Side-chain changes in a minibinder against HigB

The target was the mRNA interferase HigB from Bacteroidota, taken as this sequence: MRVHLIKRQTVEDFAIQYPGSRASLNDWLGKLKFADWDEPSDIKRTYNAVDVLGRNSNRVIFDIAGNNYRMICKYAFGANQVHLFVCWIGTHAEYDKICKAGSQYSINIY

Its site consisted mainly of beta strands and adjoining loops, with small and hydrophobic side chains lying among lysines and histidines. The binder was a helical miniprotein of 90 residues, which began as: SSELAREVRRLLREARRLLREVRAAGRHNAEISEIVTALESEADEFQERLRVAMRSRDEAAARASLQDAIDILREMIAELRALLREARAQ

Backbone model:
Amino acid sequence: MRVHLIKRQTVEDFAIQYPGSRASLNDWLGKLKFADWDEPSDIKRTYNAVDVLGRNSNRVIFDIAGNNYRMICKYAFGANQVHLFVCWIGTHAEYDKICKAGSQYSINIY
Amino acid sequence: SSELAREVRRLLREARRLLREVRAAGRHNAEISEIVTALESEADEFQERLRVAMRSRDEAAARASLQDAIDILREMIAELRALLREARAQ
């Protein structure tokens, strides 16, 4: 199934605000355009550095610009599309605080 | 540009009708409900895009924006119709 990103504008706005992320986020968007996922494990076929979370959270964590940024997304497998929700983007240090609080499974600021 | 705007308006009406039907049929399915909420937000954004395009002085940009909206709305309608069938089968 093709991937429907919700919302591309959220990613683009972050890339503008954090120029150090721009090249990596543009690459991320380019790969997503041609992604074809039928199950969560297929995400790793599109992206090398991915953490698919458990607890039936439907959450996935992407590394952006190496160790500088993280993106938390939620996925929903629809009928013809995978709907991929951007839940949070920020620095690795902020991501560490989210994980210490256990909030990676529930955070959604968009 | 008038023709494209009429098509966007028609597709938005159909999408909103399907959104109501899918929400009702899928009210006990959390995944379908989340998808519906997101697609409702996107329909609102396309409504605003229509308003902006109709007031734009840049005809080429307005036409491109409306054509992009048409393509995306047709995909949304196809997804909604499939979700409705899925929700009714449950």

All structures and binding outcomes here were computed, and none was measured.

In the starting model, the binder's second helix lay across the strands, running from E31, near target F77, to E45, near target K7. The third helix brought binder E79 and L83 against the target loop around A79.

The first step changed E to M at binder position 34, and the outcome was a predicted gain in binding. On the second helix, the glutamate had rested against target K74 and formed a salt bridge with it. Methionine gave up the charge pair, stayed against the lysine and also reached target A76. The added nonpolar contact may have made up for the lost bridge, and M34 was carried forward.

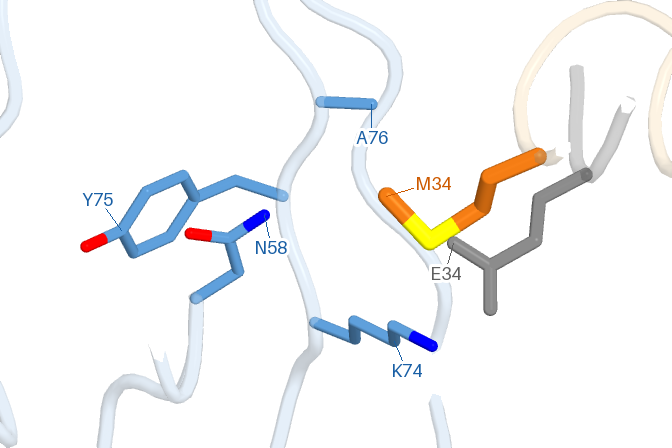
E to M at position 34, with the old side chain in gray, the new one in orange and target N58, K74, Y75 and A76 in blue. Dashes in these pictures mark polar contacts in a single prediction; some don't hold up in repeat predictions, and the text doesn't count them.

Changing E to R at position 75, compared with the best design so far, was predicted to reduce affinity. This third-helix glutamate had only grazed target R2 and Q81. Arginine lay against R2, bringing like charges together, and the repulsion probably outweighed a new hydrogen bond from the backbone of binder A78 to target N80. E75 stayed.

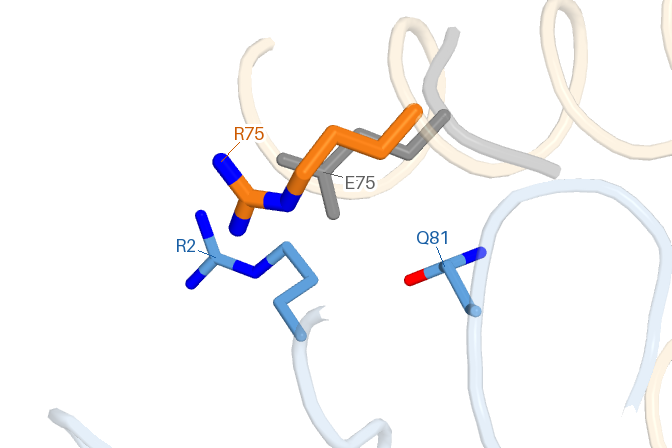
E to R at position 75, beside target R2 and Q81.

Applied to the best design so far, E to N at position 31 favored binding in the model. The glutamate had touched target A76 and hydrogen-bonded to the backbone of target F77. Asparagine kept a bond to that backbone without the A76 contact. A short, neutral amide may be cheaper to remove from water than a carboxylate, although the contacts alone did not explain the gain. N31 was kept.

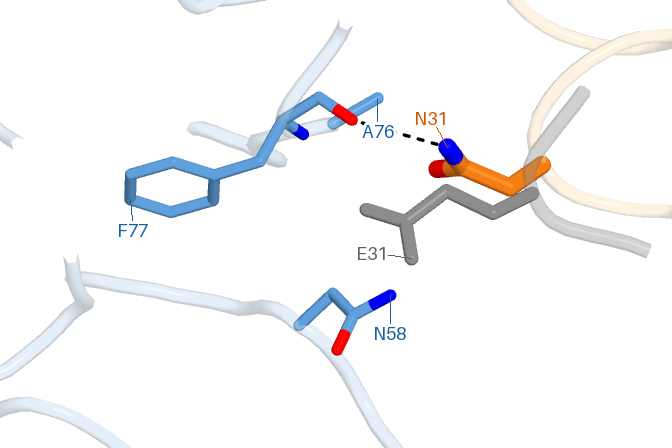
E to N at position 31, with target N58, A76 and F77.

The next step paired A to G at position 38 with E to R at position 79, and the result was a large loss of predicted binding. Binder A38 had sat against target F85, whereas glycine only brushed target I6. Binder E79 had nestled against the target loop from G78 to N80, hydrogen-bonding to the backbone of A79 and N80 and to nearby H83. Arginine bonded to target H4 instead, and its backbone to target Q81. The binder shifted, and its N31 lost the bond to target F77. Either change could have done harm, and neither was kept.

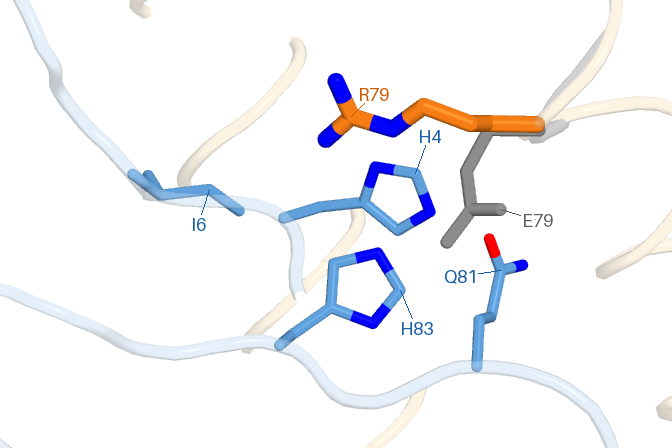
E to R at position 79, with the old binder laid onto the new pose near target H4, I6, Q81 and H83.

Together, E to D at position 75 and E to Q at position 79 were predicted to reduce affinity sharply. In the best design so far, binder E75 formed a salt bridge with target R2 while E79 held the loop. The variant could not be placed on the target with confidence, so there were no new contacts to interpret, and both glutamates remained.

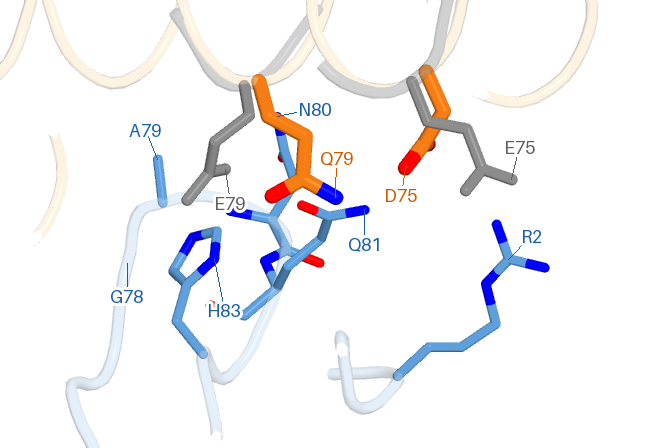
E to Q at position 79 and E to D at position 75, laid onto the earlier design's pose near target R2, A79, N80 and H83.

On its own, E to Q at position 79 strongly disfavored modelled binding. Again no reliable pose emerged, so this change was sufficient without the aspartate at 75. Glutamine is nearly the size of glutamate, but it is neutral and replaces an accepting oxygen with a donor group. The target's loop backbone and H83 therefore seemed to need the carboxylate itself, and E79 was retained.

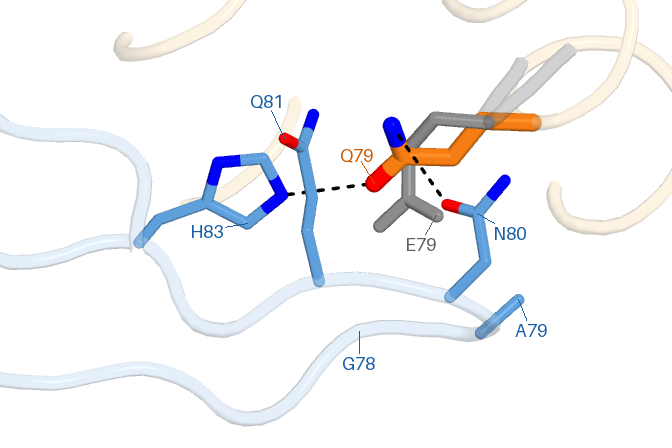
E to Q at position 79, with target G78, A79, N80, Q81 and H83.

The outcome of E to T at position 42 was a loss of predicted binding. From the second helix, the glutamate had hydrogen-bonded to target H4, which the shorter threonine scarcely reached. Binder E79 and L83 also lost some packing against the target loop. The missing bond was a plausible cause, and the change was dropped.

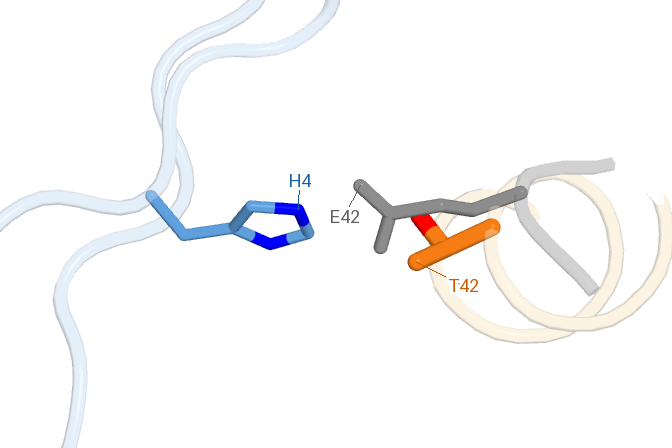
E to T at position 42, beside target H4.

Changing E to L at position 42 was predicted to reduce affinity greatly. Leucine made only glancing contact with target H4, and its side chain cannot form a hydrogen bond. It apparently offered nothing in exchange for the glutamate's polar interaction, so E42 stayed.

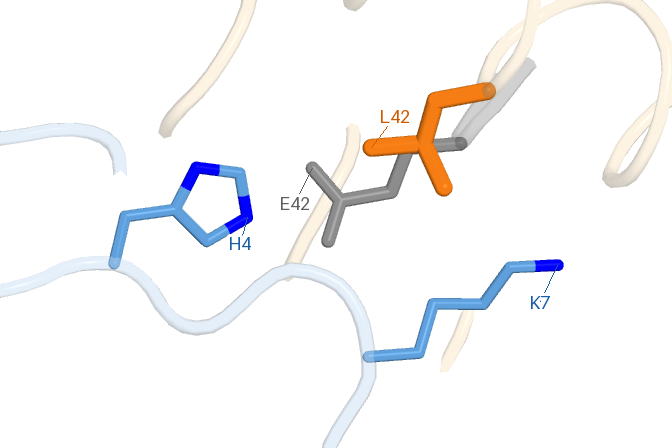
E to L at position 42, with target H4 and K7.

In the model, E to F at position 42 heavily disfavored binding. The phenyl ring did settle against target H4, replacing the hydrogen bond with packing. Simply reaching the histidine thus appeared insufficient, and the variant was set aside.

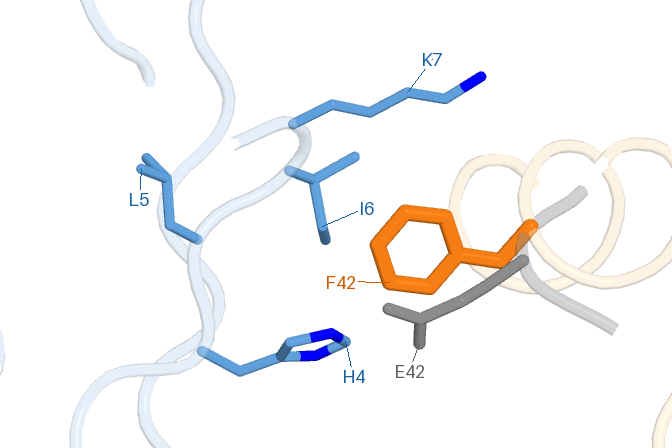
E to F at position 42, with target H4, L5, I6 and K7.

The computed outcome of E to H at position 42 was a large loss of binding. Histidine both touched target H4 and hydrogen-bonded to it, while binder L83 lost contact with target G78. Since a hydrogen bond did not rescue the position, glutamate's charge or particular geometry probably mattered. The contacts did not explain why threonine had cost less. E42 was again retained.

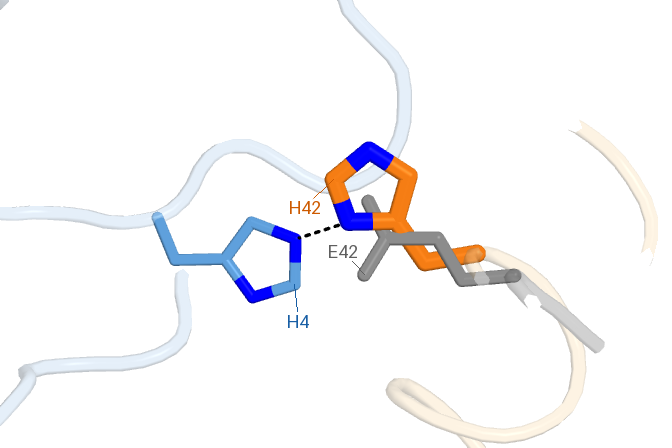
E to H at position 42, beside target H4.

Changing I to K at position 35 was predicted to weaken affinity severely. This second-helix isoleucine had fitted against target A76 and H83, and the lysine variant had no dependable placement. A charged group was probably hard to accommodate where a compact hydrophobic side chain had covered the strands. I35 stayed.

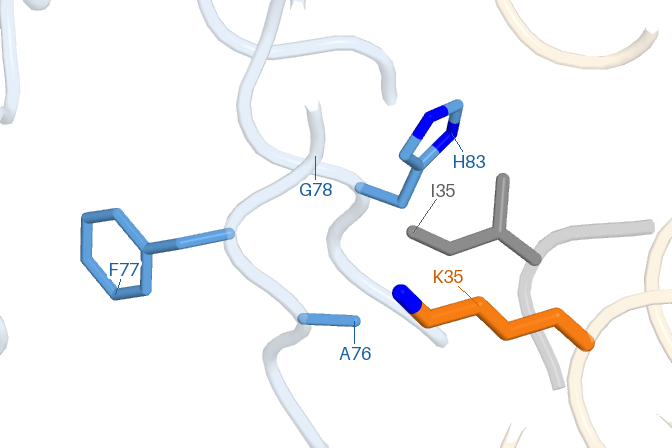
I to K at position 35, with target A76, F77, G78 and H83.

Applied to the best design so far, L to Y at position 39 disfavored predicted binding. Leucine had leaned on target H83 from the second helix. Tyrosine kept that contact and hydrogen-bonded to target Q81 and H83, and binder S41 gained a bond to target K7. However, binder E79 lost its bond to H83, binder N31 its bond to target F77, and binder M34 its contact with target A76. The new bonds seemed to come at the expense of more useful ones, and L39 remained.

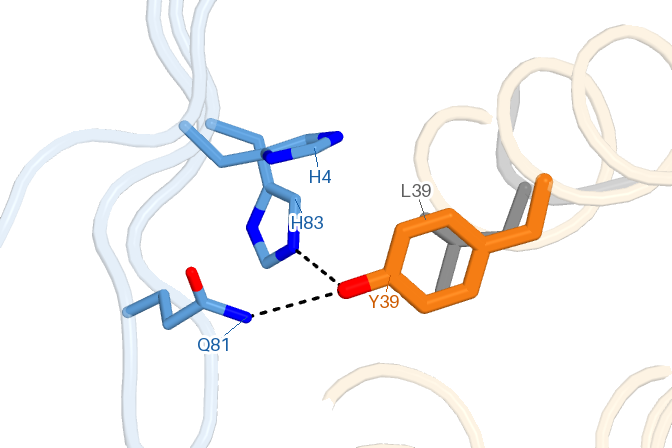
L to Y at position 39, with target H4, Q81 and H83.

Combining I to N at position 35 with E to Q at position 42 gave a large loss of computed binding. Asparagine only skimmed the target patch around A76 and H83 that isoleucine had covered. Glutamine lay against target H4 but hydrogen-bonded to target Q81 instead. The binder moved, finding new contacts with target I6, H83 and F85 while losing the bond from its N31 to target F77 and the salt bridge from its E45 to target K7. The cost could not be divided between the changes, and both were dropped.

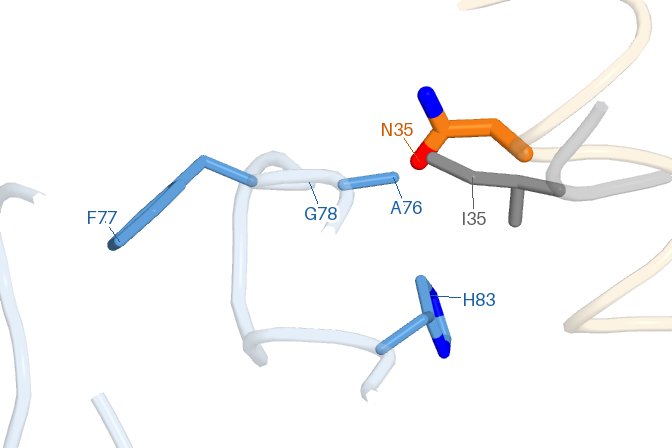
I to N at position 35, with target A76, F77, G78 and H83.

Changing E to W at position 75 was expected from the model to lower affinity. Tryptophan rested on target R2, and its backbone bonded to target Q81, but the salt bridge to R2 was gone. Taken with the earlier arginine, this suggested that an acid suited the spot better than added bulk. E75 was kept.

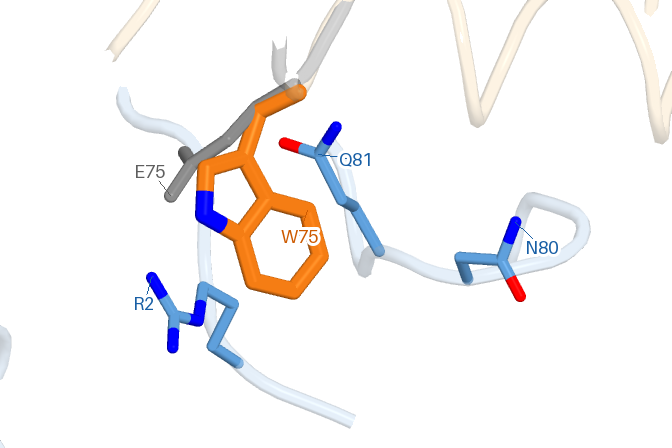
E to W at position 75, with target R2, N80 and Q81.

Made on the best design so far, A to M at position 38 strongly favored predicted binding. Alanine had reached only target F85, whereas methionine spread across target K74, Y75, A76 and F85. Binder M34, S41 and E42 gained contacts with target N58, F85 and I6, respectively, although binder E79 lost its packing against target N80. The long, flexible side chain probably filled space over the strands that a methyl group had left empty. M38 was carried forward.

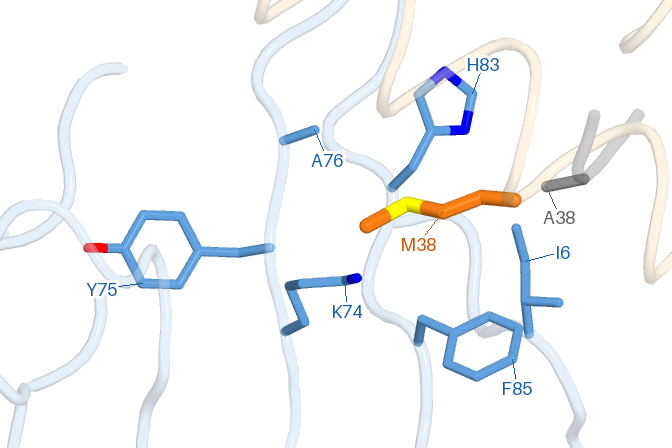
A to M at position 38, with target K74, Y75, A76 and F85.

The outcome of E to Y at position 45 together with E to I at position 86 was a predicted gain in binding. On the second helix, tyrosine gave up the salt bridge to target K7 but still lay along that lysine and extended to target Q9. On the third helix, position 86 hardly met target A79 before or after. The contacts changed more at 45, but neither change was tried alone, so the credit belonged to the pair. Both were kept.

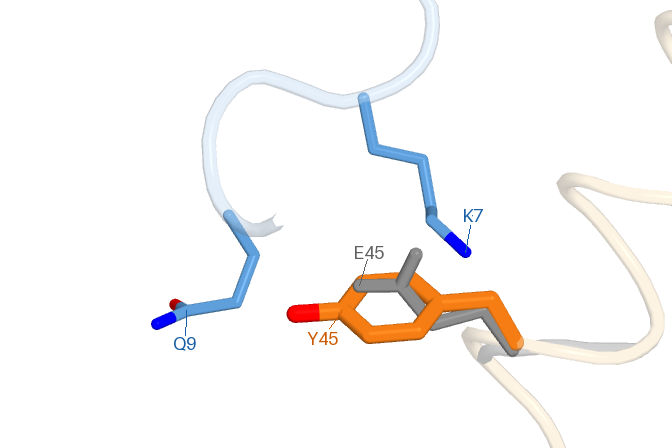
E to Y at position 45, with target K7 and Q9.

Compared with the best design so far, M to D at position 34 was predicted to leave affinity about the same. Methionine's packing against target N58 and K74 gave way to a salt bridge with K74. Although methionine had earlier outranked glutamate, the position evidently could tolerate an acid, perhaps because aspartate is shorter or because binder M38 now covered the neighboring surface. M34 stayed.

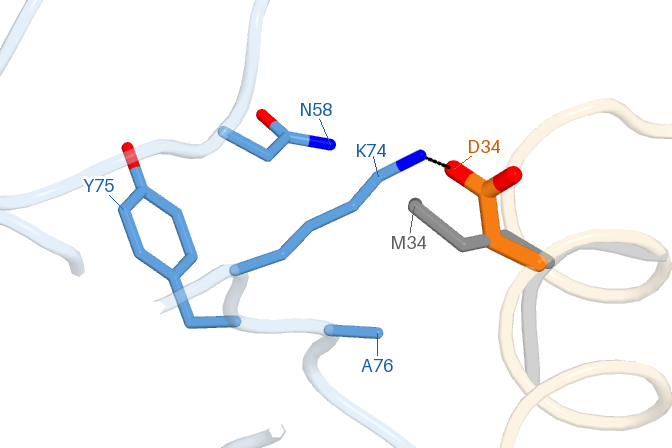
M to D at position 34, with target N58, K74, Y75 and A76.

Applied together, E to V at position 42 and A to L at position 78 strongly disfavored modelled binding. Valine still touched target I6 but lost the bond and packing with target H4. Position 78, on the third helix, remained at the fringe of target N80. Binder L39 gained contact with target H83, but binder S41 and Y45 parted from target F85 and Q9, and binder E79 lost a bond to N80. The result matched the other replacements of E42, though a contribution from the leucine could not be excluded. Neither change was kept.

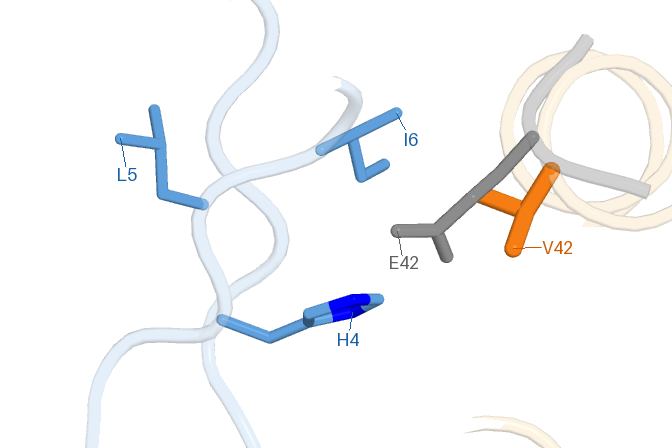
E to V at position 42, with target H4, L5 and I6.

The best design overall carried N31, M34, M38, Y45 and I86. It had a confidently modelled interface and was predicted to bind far better than the start, with this sequence: SSELAREVRRLLREARRLLREVRAAGRHNANISMIVTMLESEADYFQERLRVAMRSRDEAAARASLQDAIDILREMIAELRALLRIARAQ

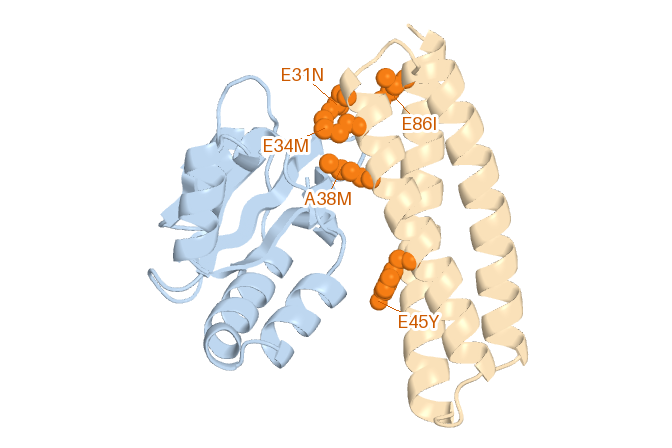
The whole final complex, with the target in pale blue, the binder in pale orange and the side chains that differ from the start as orange spheres.

The predictions favored a binder with a hydrophobic center flanked by specific acids. The center needed a nonpolar side chain such as isoleucine at binder position 35, against target A76 and H83, and did best with methionine at 38, spanning target K74, A76 and F85. Glutamate was favored at binder position 79, for the target's loop backbone and H83, and at 42, for target H4. With less at stake, it was also preferred at 75, opposite target R2.

Around these positions, the predictions favored a small amide at binder position 31, leucine over tyrosine at 39, either methionine or aspartate at 34, and tyrosine at 45 paired with isoleucine at 86. They argued against positive charge at 35 or 75, against adding hydrogen bonds that displace existing ones, and against replacing E42 or E79, even with a side chain still able to hydrogen-bond.